# Fitting a minibinder to a bacterial sulfotransferase domain

The target is a sulfotransferase domain-containing protein from Planctomycetota, possibly just one domain of it. Its binding site is a largely hydrophobic patch of helices, bordered by an acidic loop and strand.

Target sequence: MPPAVTIVRNPWEWYVERWCRVRGHPMTCFFGSFSEYLEEVRRGERFPDFRTQTWCLMEWLGANDADDVIRFENLFDEIVRIVLKYARDNVMAVYDACGQGPVERMTAEEIVRYFISQEWHYRPALTPEGEPPGDYKRYYTEENRRWVEEWDEIIIKGFGYTFD

Starting minibinder, 69 residues: SDDDDSDETNEVKLKLLLKRFENLTPDDSELQEAVKKRVKELVDAGKIKEAVKYAKKAIKKVKEMKFGP

The two are predicted to dock like this:
């Protein structure tokens, strides 16, 4: 069975990232402010980019038999864990065949960390002004901060996320 | 070590699955309570992974009944 992995993230940060990715996209044609984005999420009428993180995670878990949930806040370590869990033999076979490492007696974890570090290409979404969004807290009003707290209560309480 | 999903993660998964089930069965409070009871029995027995599997199976059955293929 192929592995299914999904990422959970501080929800207040998650919506800022989503907003940055949906703006100007041909399929969404959304150009509104962050607050306008959250109003669209609250209405719940647009799919799929205008749903709560909880909705997305519920749909993912209900659709998949094998599901790993990893924390965005530890993404590198979590990806290493997933690779060790599902693809260890493949990575070790490539390593052995290529003679790539200066390391003759590295553990599987050390080898996986090395390979992942060489392929790490995460790129954050950008604001409409072309900058990284920075501190996610600056985009929220008190009211829509509370919307997210209510929408994603299970994720927030379950993983101990805070707005700070 | 983290050689399996933490109890914390499995508890979140389970809560989300039960909420999904409730959303799929809005008119059948008896079924909702029966599923919750079985989940609680499994969790109390220390079988949280089995509770997650059970909840997924319950969702799958309801979706097949309501939506067909």
């Amino acid at each position: 069975m192929p592995p299914a992995v999904t990422i959970v993230r501080n929800p207040w940060e998650w919506y800022v990232e989503r907003w940055c990715r949906v703006r100007g996209h041909p399929m969404t044609c959304f150009f509104g402010s962050f607050s306008e984005y959250l109003e669209e999420v609250r209405r719940g009428e647009r799919f799929p980019d205008f749903r709560t993180q909880t909705w997305c995670l519920m749909e993912w878990l209900g659709a998949n038999d094998a599901d790993d949930v990893i924390r965005f806040e530890n993404l590198f370590d979590e990806i290493v864990r997933i690779v060790l869990k599902y693809a260890r033999d493949n990575v070790m076979a490539v390593y052995d065949a290529c003679g790539q490492g200066p390391v003759e007696r590295m553990t599987a974890e050390e080898i996986v960390r090395y390979f992942i570090s060489q392929e790490w290409h995460y790129r954050p979404a950008l604001t409409p002004e072309g900058e990284p969004p920075g501190d996610y807290k600056r985009y929220y009003t008190e009211e829509n901060r509370r919307w997210v707290e209510e929408w994603d209560e299970i994720i927030i309480k379950g993983f101990g996320y805070t707005f700070d | 070590s983290d050689d399996d999903d933490s109890d914390e993660t499995n508890e979140v998964k389970l809560k989300l699955l039960l909420k999904r089930f409730e959303n799929l069965t809005p008119d059948d409070s008896e079924l909702q309570e029966a599923v919750k009871k079985r989940v609680k029995e499994l969790v109390d027995a220390g079988k949280i992974k089995e509770a997650v599997k059970y909840a997924k199976k319950a969702i799958k059955k309801v979706k097949e009944m309501k939506f067909g293929p």

The binder's first helix lies across target L57, M58, L61, I154 and F159, while its third helix approaches target D65 and D67. All structures and binding outcomes here are computed, not measured.

Each trial applies substitutions to the baseline, the best design so far. Substituted residues always belong to the binder.

## The first helix and the acidic rim

Q: What do L18V, K19F, K56E and P69F do together? Binder K19 rests on target M58, and K56 bonds to target D65 and D67; L18 and P69 lack steady contacts.

A: They are predicted to diminish binding sharply, leaving no reliable placement. Glutamate at 56 may repel the aspartates, though its effect is not isolated.

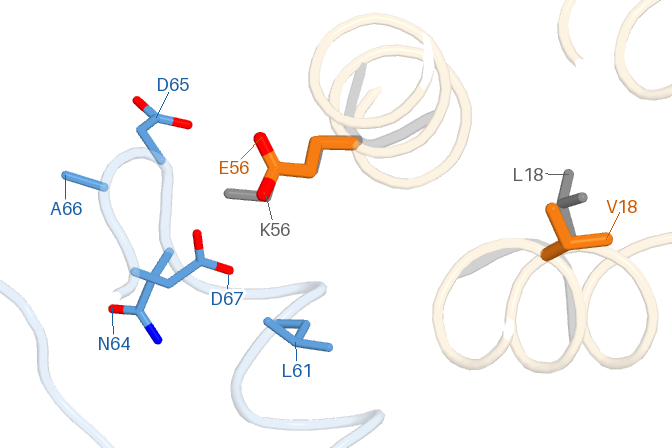
K56E and L18V, overlaid on the earlier pose near target D65 and D67, with old side chains gray, new ones orange and target residues blue. Only one of the repeated predictions is pictured each time, with dashes for its possible hydrogen bonds; the description keeps to bonds found in a majority of the models.

Q: How does K56E fare alongside E8R, V12I and K13M? Binder E8 and V12 contact target F159, while K13, like K56, forms a salt bridge with target D67.

A: The variant greatly underperforms in silico, and its position is uncertain. Removing both lysines that pair with target D67 is a plausible cause.

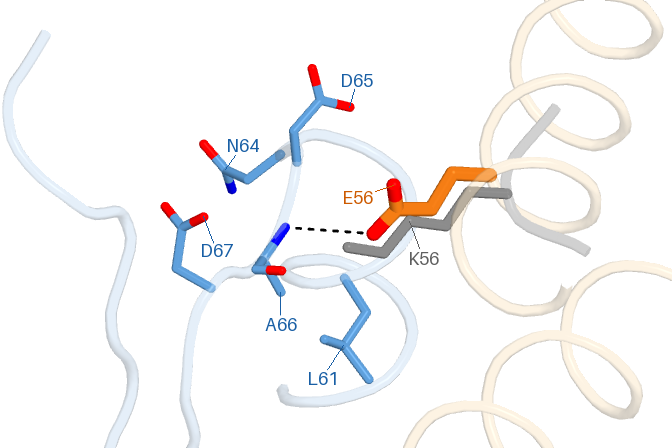
K56E beside target N64, D65 and D67.

Q: What about V12I, R20K, V52I and P69L? Binder V12 meets target G158 and F159, and R20 meets target M58 and E59; the other two have no steady partners.

A: The set is predicted to be tolerated, and the baseline stays. Binder I12 and K20 preserve the old contacts, probably because their chemistry changes little. Binder I52 grazes target D67, and E8 leaves target F159.

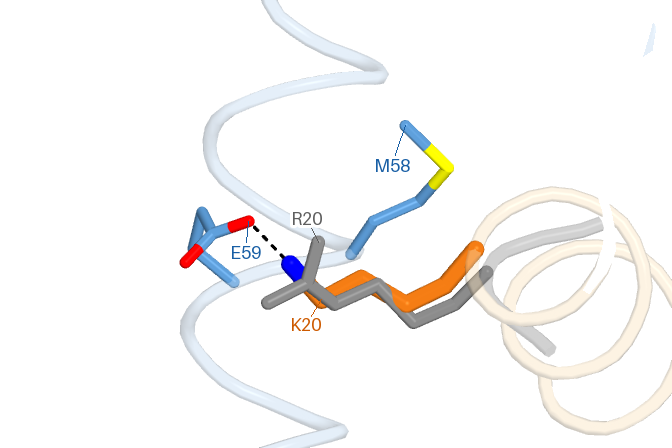
R20K beside target M58 and E59.

Q: What happens with R20Y alone? The arginine lies against target M58 and pairs with the charge of target E59.

A: It is predicted to boost binding and becomes the baseline. The tyrosine covers target M58, E59 and G62, while binder K13 adds packing against target D67. A broad ring seems to be worth more here than an exposed salt bridge, which must compete with water.

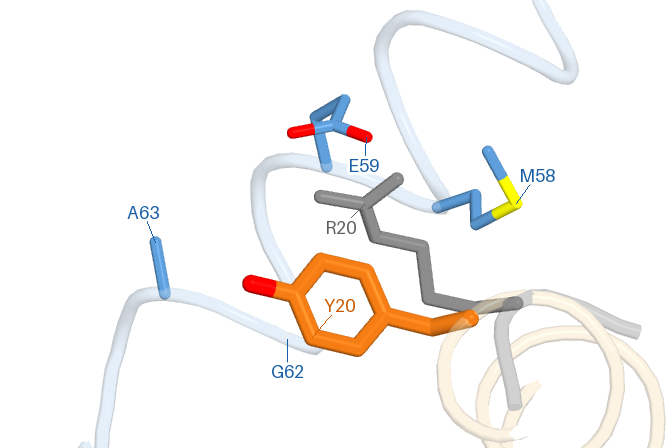
R20Y beside target M58, E59 and G62.

## The hydrophobic patch and its edges

Q: How do T9G, V12L, L16F and Y20W combine? Binder T9 and V12 sit by target F159, L16 nestles among target L57, M58, L61 and I154, and Y20 covers target M58.

A: The design is predicted to bind far worse, with no dependable pose. Bulkier residues may crowd the interface, and glycine may loosen the helix.

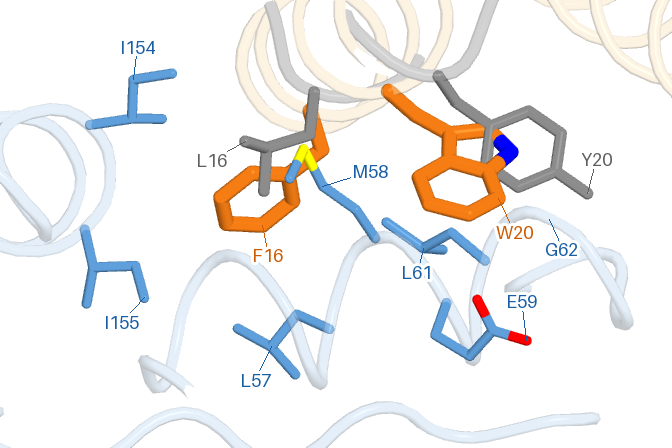
L16F and Y20W near target L57, M58, E59 and L61.

Q: What follows from K13I, K19Y, Y20F and I59K? Binder K13 bonds to both side chain and backbone of target D67, K19 and Y20 contact target M58, and I59 brushes target G62.

A: Affinity is expected to fall steeply, and no convincing complex emerges. Isoleucine cannot replace lysine's polar bonds, making K13I one suspect.

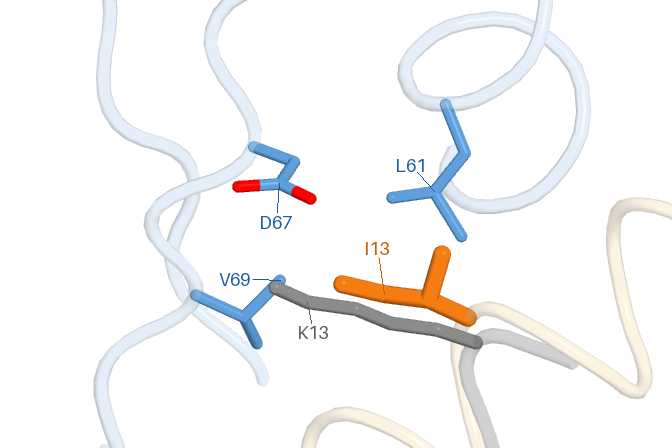
K13I, overlaid on the earlier pose near target L61, D67 and V69.

Q: What is the effect of E8G, T9S, I59T and K63E? In this baseline, binder E8 engages target R71 and F159, T9 skims target V69, I59 skims target G62, and K63 hydrogen-bonds to that glycine's backbone.

A: The set is predicted to be very damaging. Binder positions 8, 9 and 59 disengage and E63 only brushes target G62. A new salt bridge from binder D5 to target K85 apparently cannot offset these scattered losses.

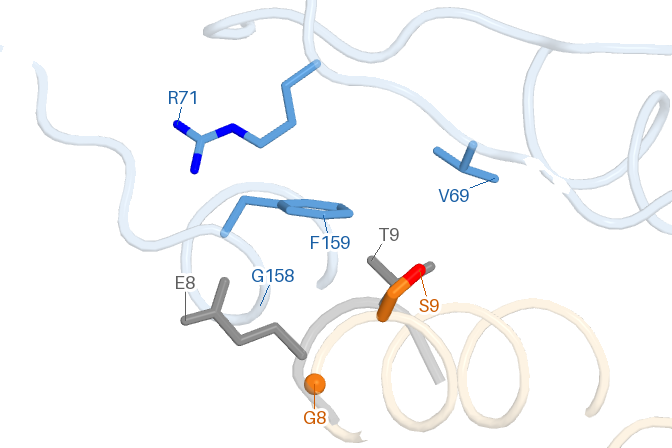
E8G and T9S near target V69, R71 and F159.

Q: Does N23Q matter? The asparagine makes only glancing contact with target M58.

A: Predicted binding is essentially unchanged, so the baseline stands. The longer glutamine just reaches target W55. Binder Y20 gains a hydrogen bond to target E59 while K63 loses its bond to target G62, perhaps an even trade.

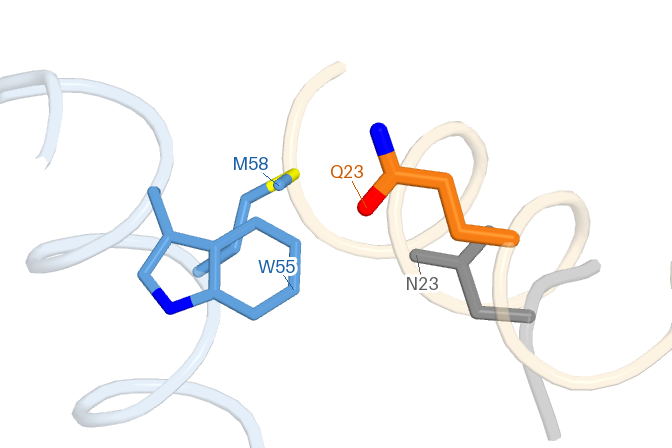
N23Q beside target W55 and M58.

Q: What does V12I do by itself? The valine fits against target G158 and F159.

A: It underperforms in silico. Isoleucine keeps both partners, but binder K63 loses its hydrogen bond as binder D4 meets target K85. The extra carbon may nudge the binder, an effect that could depend on context, since an earlier combination tolerated it.

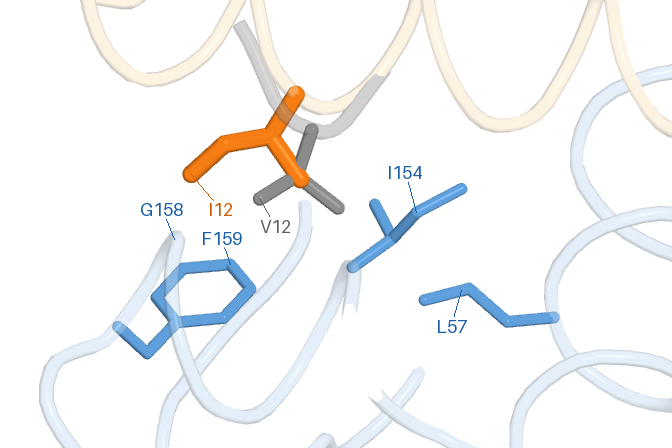
V12I beside target G158 and F159.

Q: And L16F by itself? The leucine occupies the middle of the patch, among target L57, M58, L61 and I154.

A: This substitution is expected to reduce affinity greatly, and the binder cannot be placed reliably. Both residues are hydrophobic, so the rigid ring probably has the wrong size or shape.

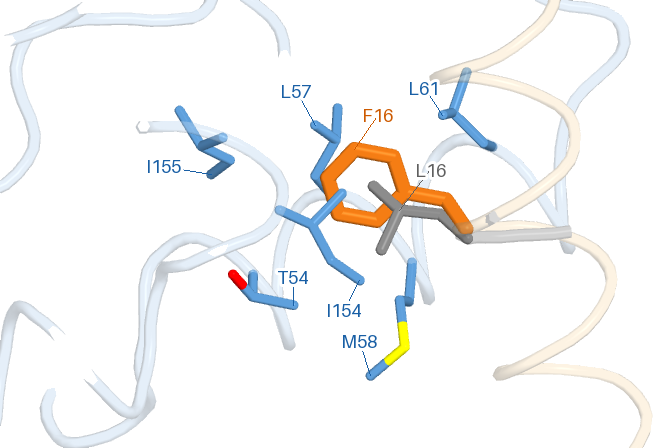
L16F among target L57, M58, L61 and I154.

Q: What comes of K13G, Y20P, N23Q and K56Q? Binder K13 bonds to target D67, Y20 and N23 border target M58, and K56 now only skirts the acidic rim.

A: Predicted binding is far worse, with no trustworthy arrangement. Glycine and proline both tend to destabilize helices, which likely compounds the loss of the lysine and the ring.

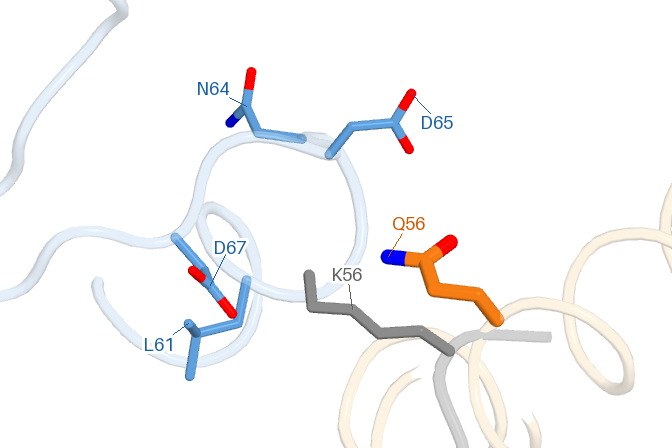
K56Q, overlaid on the earlier pose near target N64, D65 and D67.

Q: How do T9E, K19A, Y20K and K63I fare? Binder T9 grazes target V69, K19 and Y20 lean on target M58, and K63 bonds to target G62.

A: They underperform heavily in silico. Binder E9 gains a hydrogen bond to the backbone of target V69 and K20 pairs with target E59, but A19 scarcely reaches target M58 and I63 disengages. The polar gains seem too small to repay the lost contact surface.

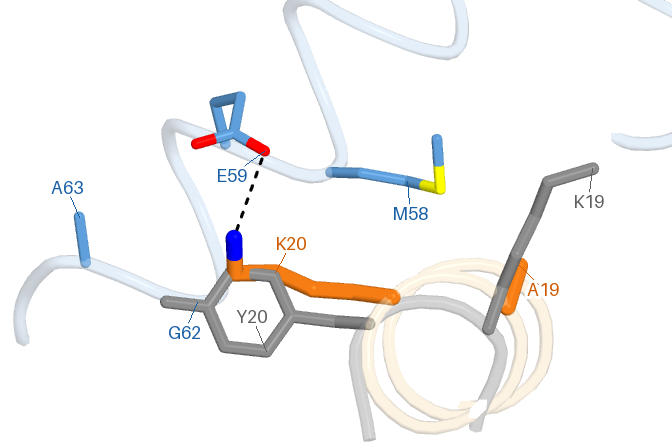
Y20K and K19A near target M58, E59 and G62.

Q: What does V12F do in the spot where valine meets target G158 and F159?

A: It is predicted to diminish binding severely. The ring leaves target G158 and contacts target V8, I154, I155 and F159, while binder K63 loses its hydrogen bond. Reaching more residues need not mean fitting better, and the bulk may unseat the helix.

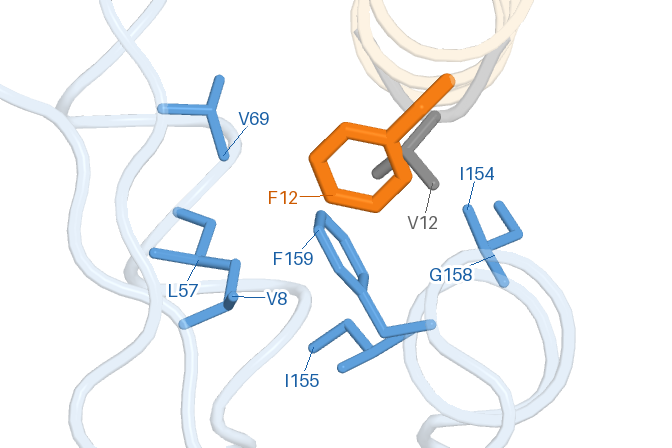
V12F among target V8, I154, I155 and F159.

Q: What about K13E, K15R, L17Q and K19Y? The original residues contact target D67, I154, L61 and M58, respectively.

A: The combination is expected to reduce affinity drastically, and its pose is unresolved. Likely contributors are a negative charge facing target D67 and a polar group against target L61.

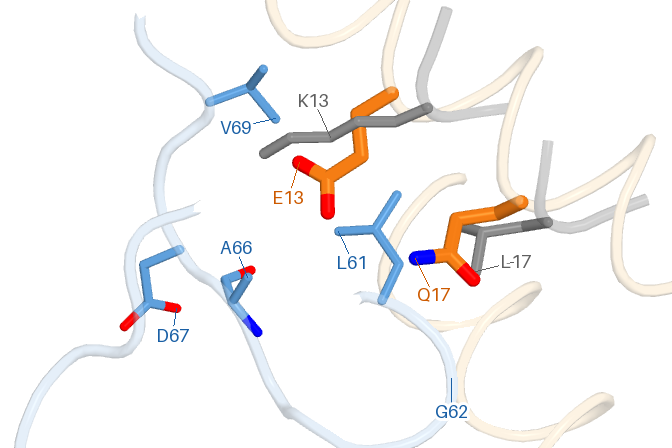
K13E and L17Q near target L61, D67 and V69.

## The strand edge and the surface around target M58

Q: What happens with D5E, N23Q, A58N and I59V? Binder D5 and A58 have no steady contacts in this baseline, while N23 brushes target M58 and I59 brushes target G62.

A: Together they are predicted to be advantageous, and all four enter the baseline. Binder E5 lies against target D68 and hydrogen-bonds to the backbone of target V69, despite nearby negative charges. Binder Q23 and V59 make only light contact, and N58 has no steady partner.

Elsewhere, binder K19 reaches target I154, while Y20 and K63 trade target G62 for polar bonds to target E59. Glutamate's longer reach may help, but no single substitution can take the credit.

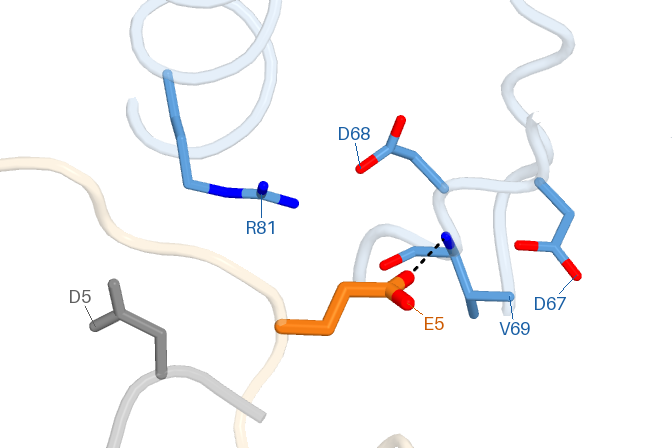
D5E near target D67, D68 and V69, with the old binder overlaid on the new pose.

Q: What does Y20F change? The tyrosine now contacts target W55, M58 and E59, hydrogen-bonding to the last.

A: It is predicted to bind about equally well, so tyrosine stays. Phenylalanine keeps target M58 and E59 but loses target W55 and the hydrogen bond, while binder D4 meets target R81. This suggests the ring matters more than its hydroxyl.

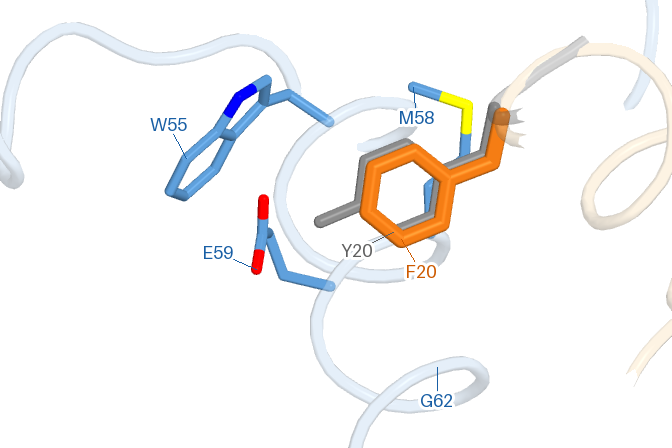
Y20F beside target W55, M58 and E59.

Q: How do E8S, K15L, Y20I and K60A perform? Binder E8 contacts target F159, K15 contacts target I154, Y20 covers target M58, and K60 pairs with target D65.

A: The variant is predicted to bind worse. Binder S8 and L15 keep their partners and I20 meets target M58 and L61. Binder K56 packs against the rim, but L17 leaves target L61 and the salt bridges from binder positions 60 and 63 vanish. Losing those bridges and the ring may explain the decline.

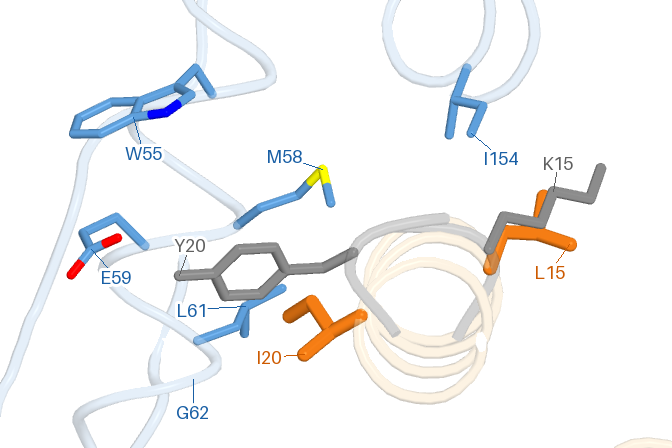
Y20I and K15L near target M58, L61 and I154.

## What this target wants

The best design carries D5E, R20Y, N23Q, A58N and I59V. It far outperforms the start in silico, with a confidently predicted interface.

Final sequence: SDDDESDETNEVKLKLLLKYFEQLTPDDSELQEAVKKRVKELVDAGKIKEAVKYAKKNVKKVKEMKFGP

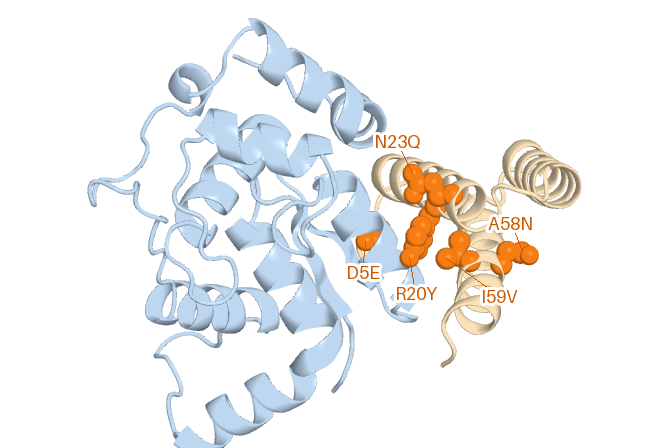
The final complex, with the target pale blue, the binder pale orange and side chains that differ from the start as orange spheres.

The predictions favor a helix with closely fitted aliphatic residues at its center: valine at binder position 12 against target G158 and F159, and leucine at 16 within the hydrophobic patch. At position 20 they favor tyrosine or phenylalanine over target M58 and E59.

Around that center, they appear to favor binder lysines facing acidic residues: K13 and K56 at target D67, K60 at target D65, and K63 at target E59. Glutamate at binder position 5 may help secure the strand edge. These preferences are less certain because they rest on combined substitutions.

The predictions argue against phenylalanine at binder positions 12 and 16 and, more tentatively, against acidic residues at 13 and 56, or glycine and proline in the contact helix.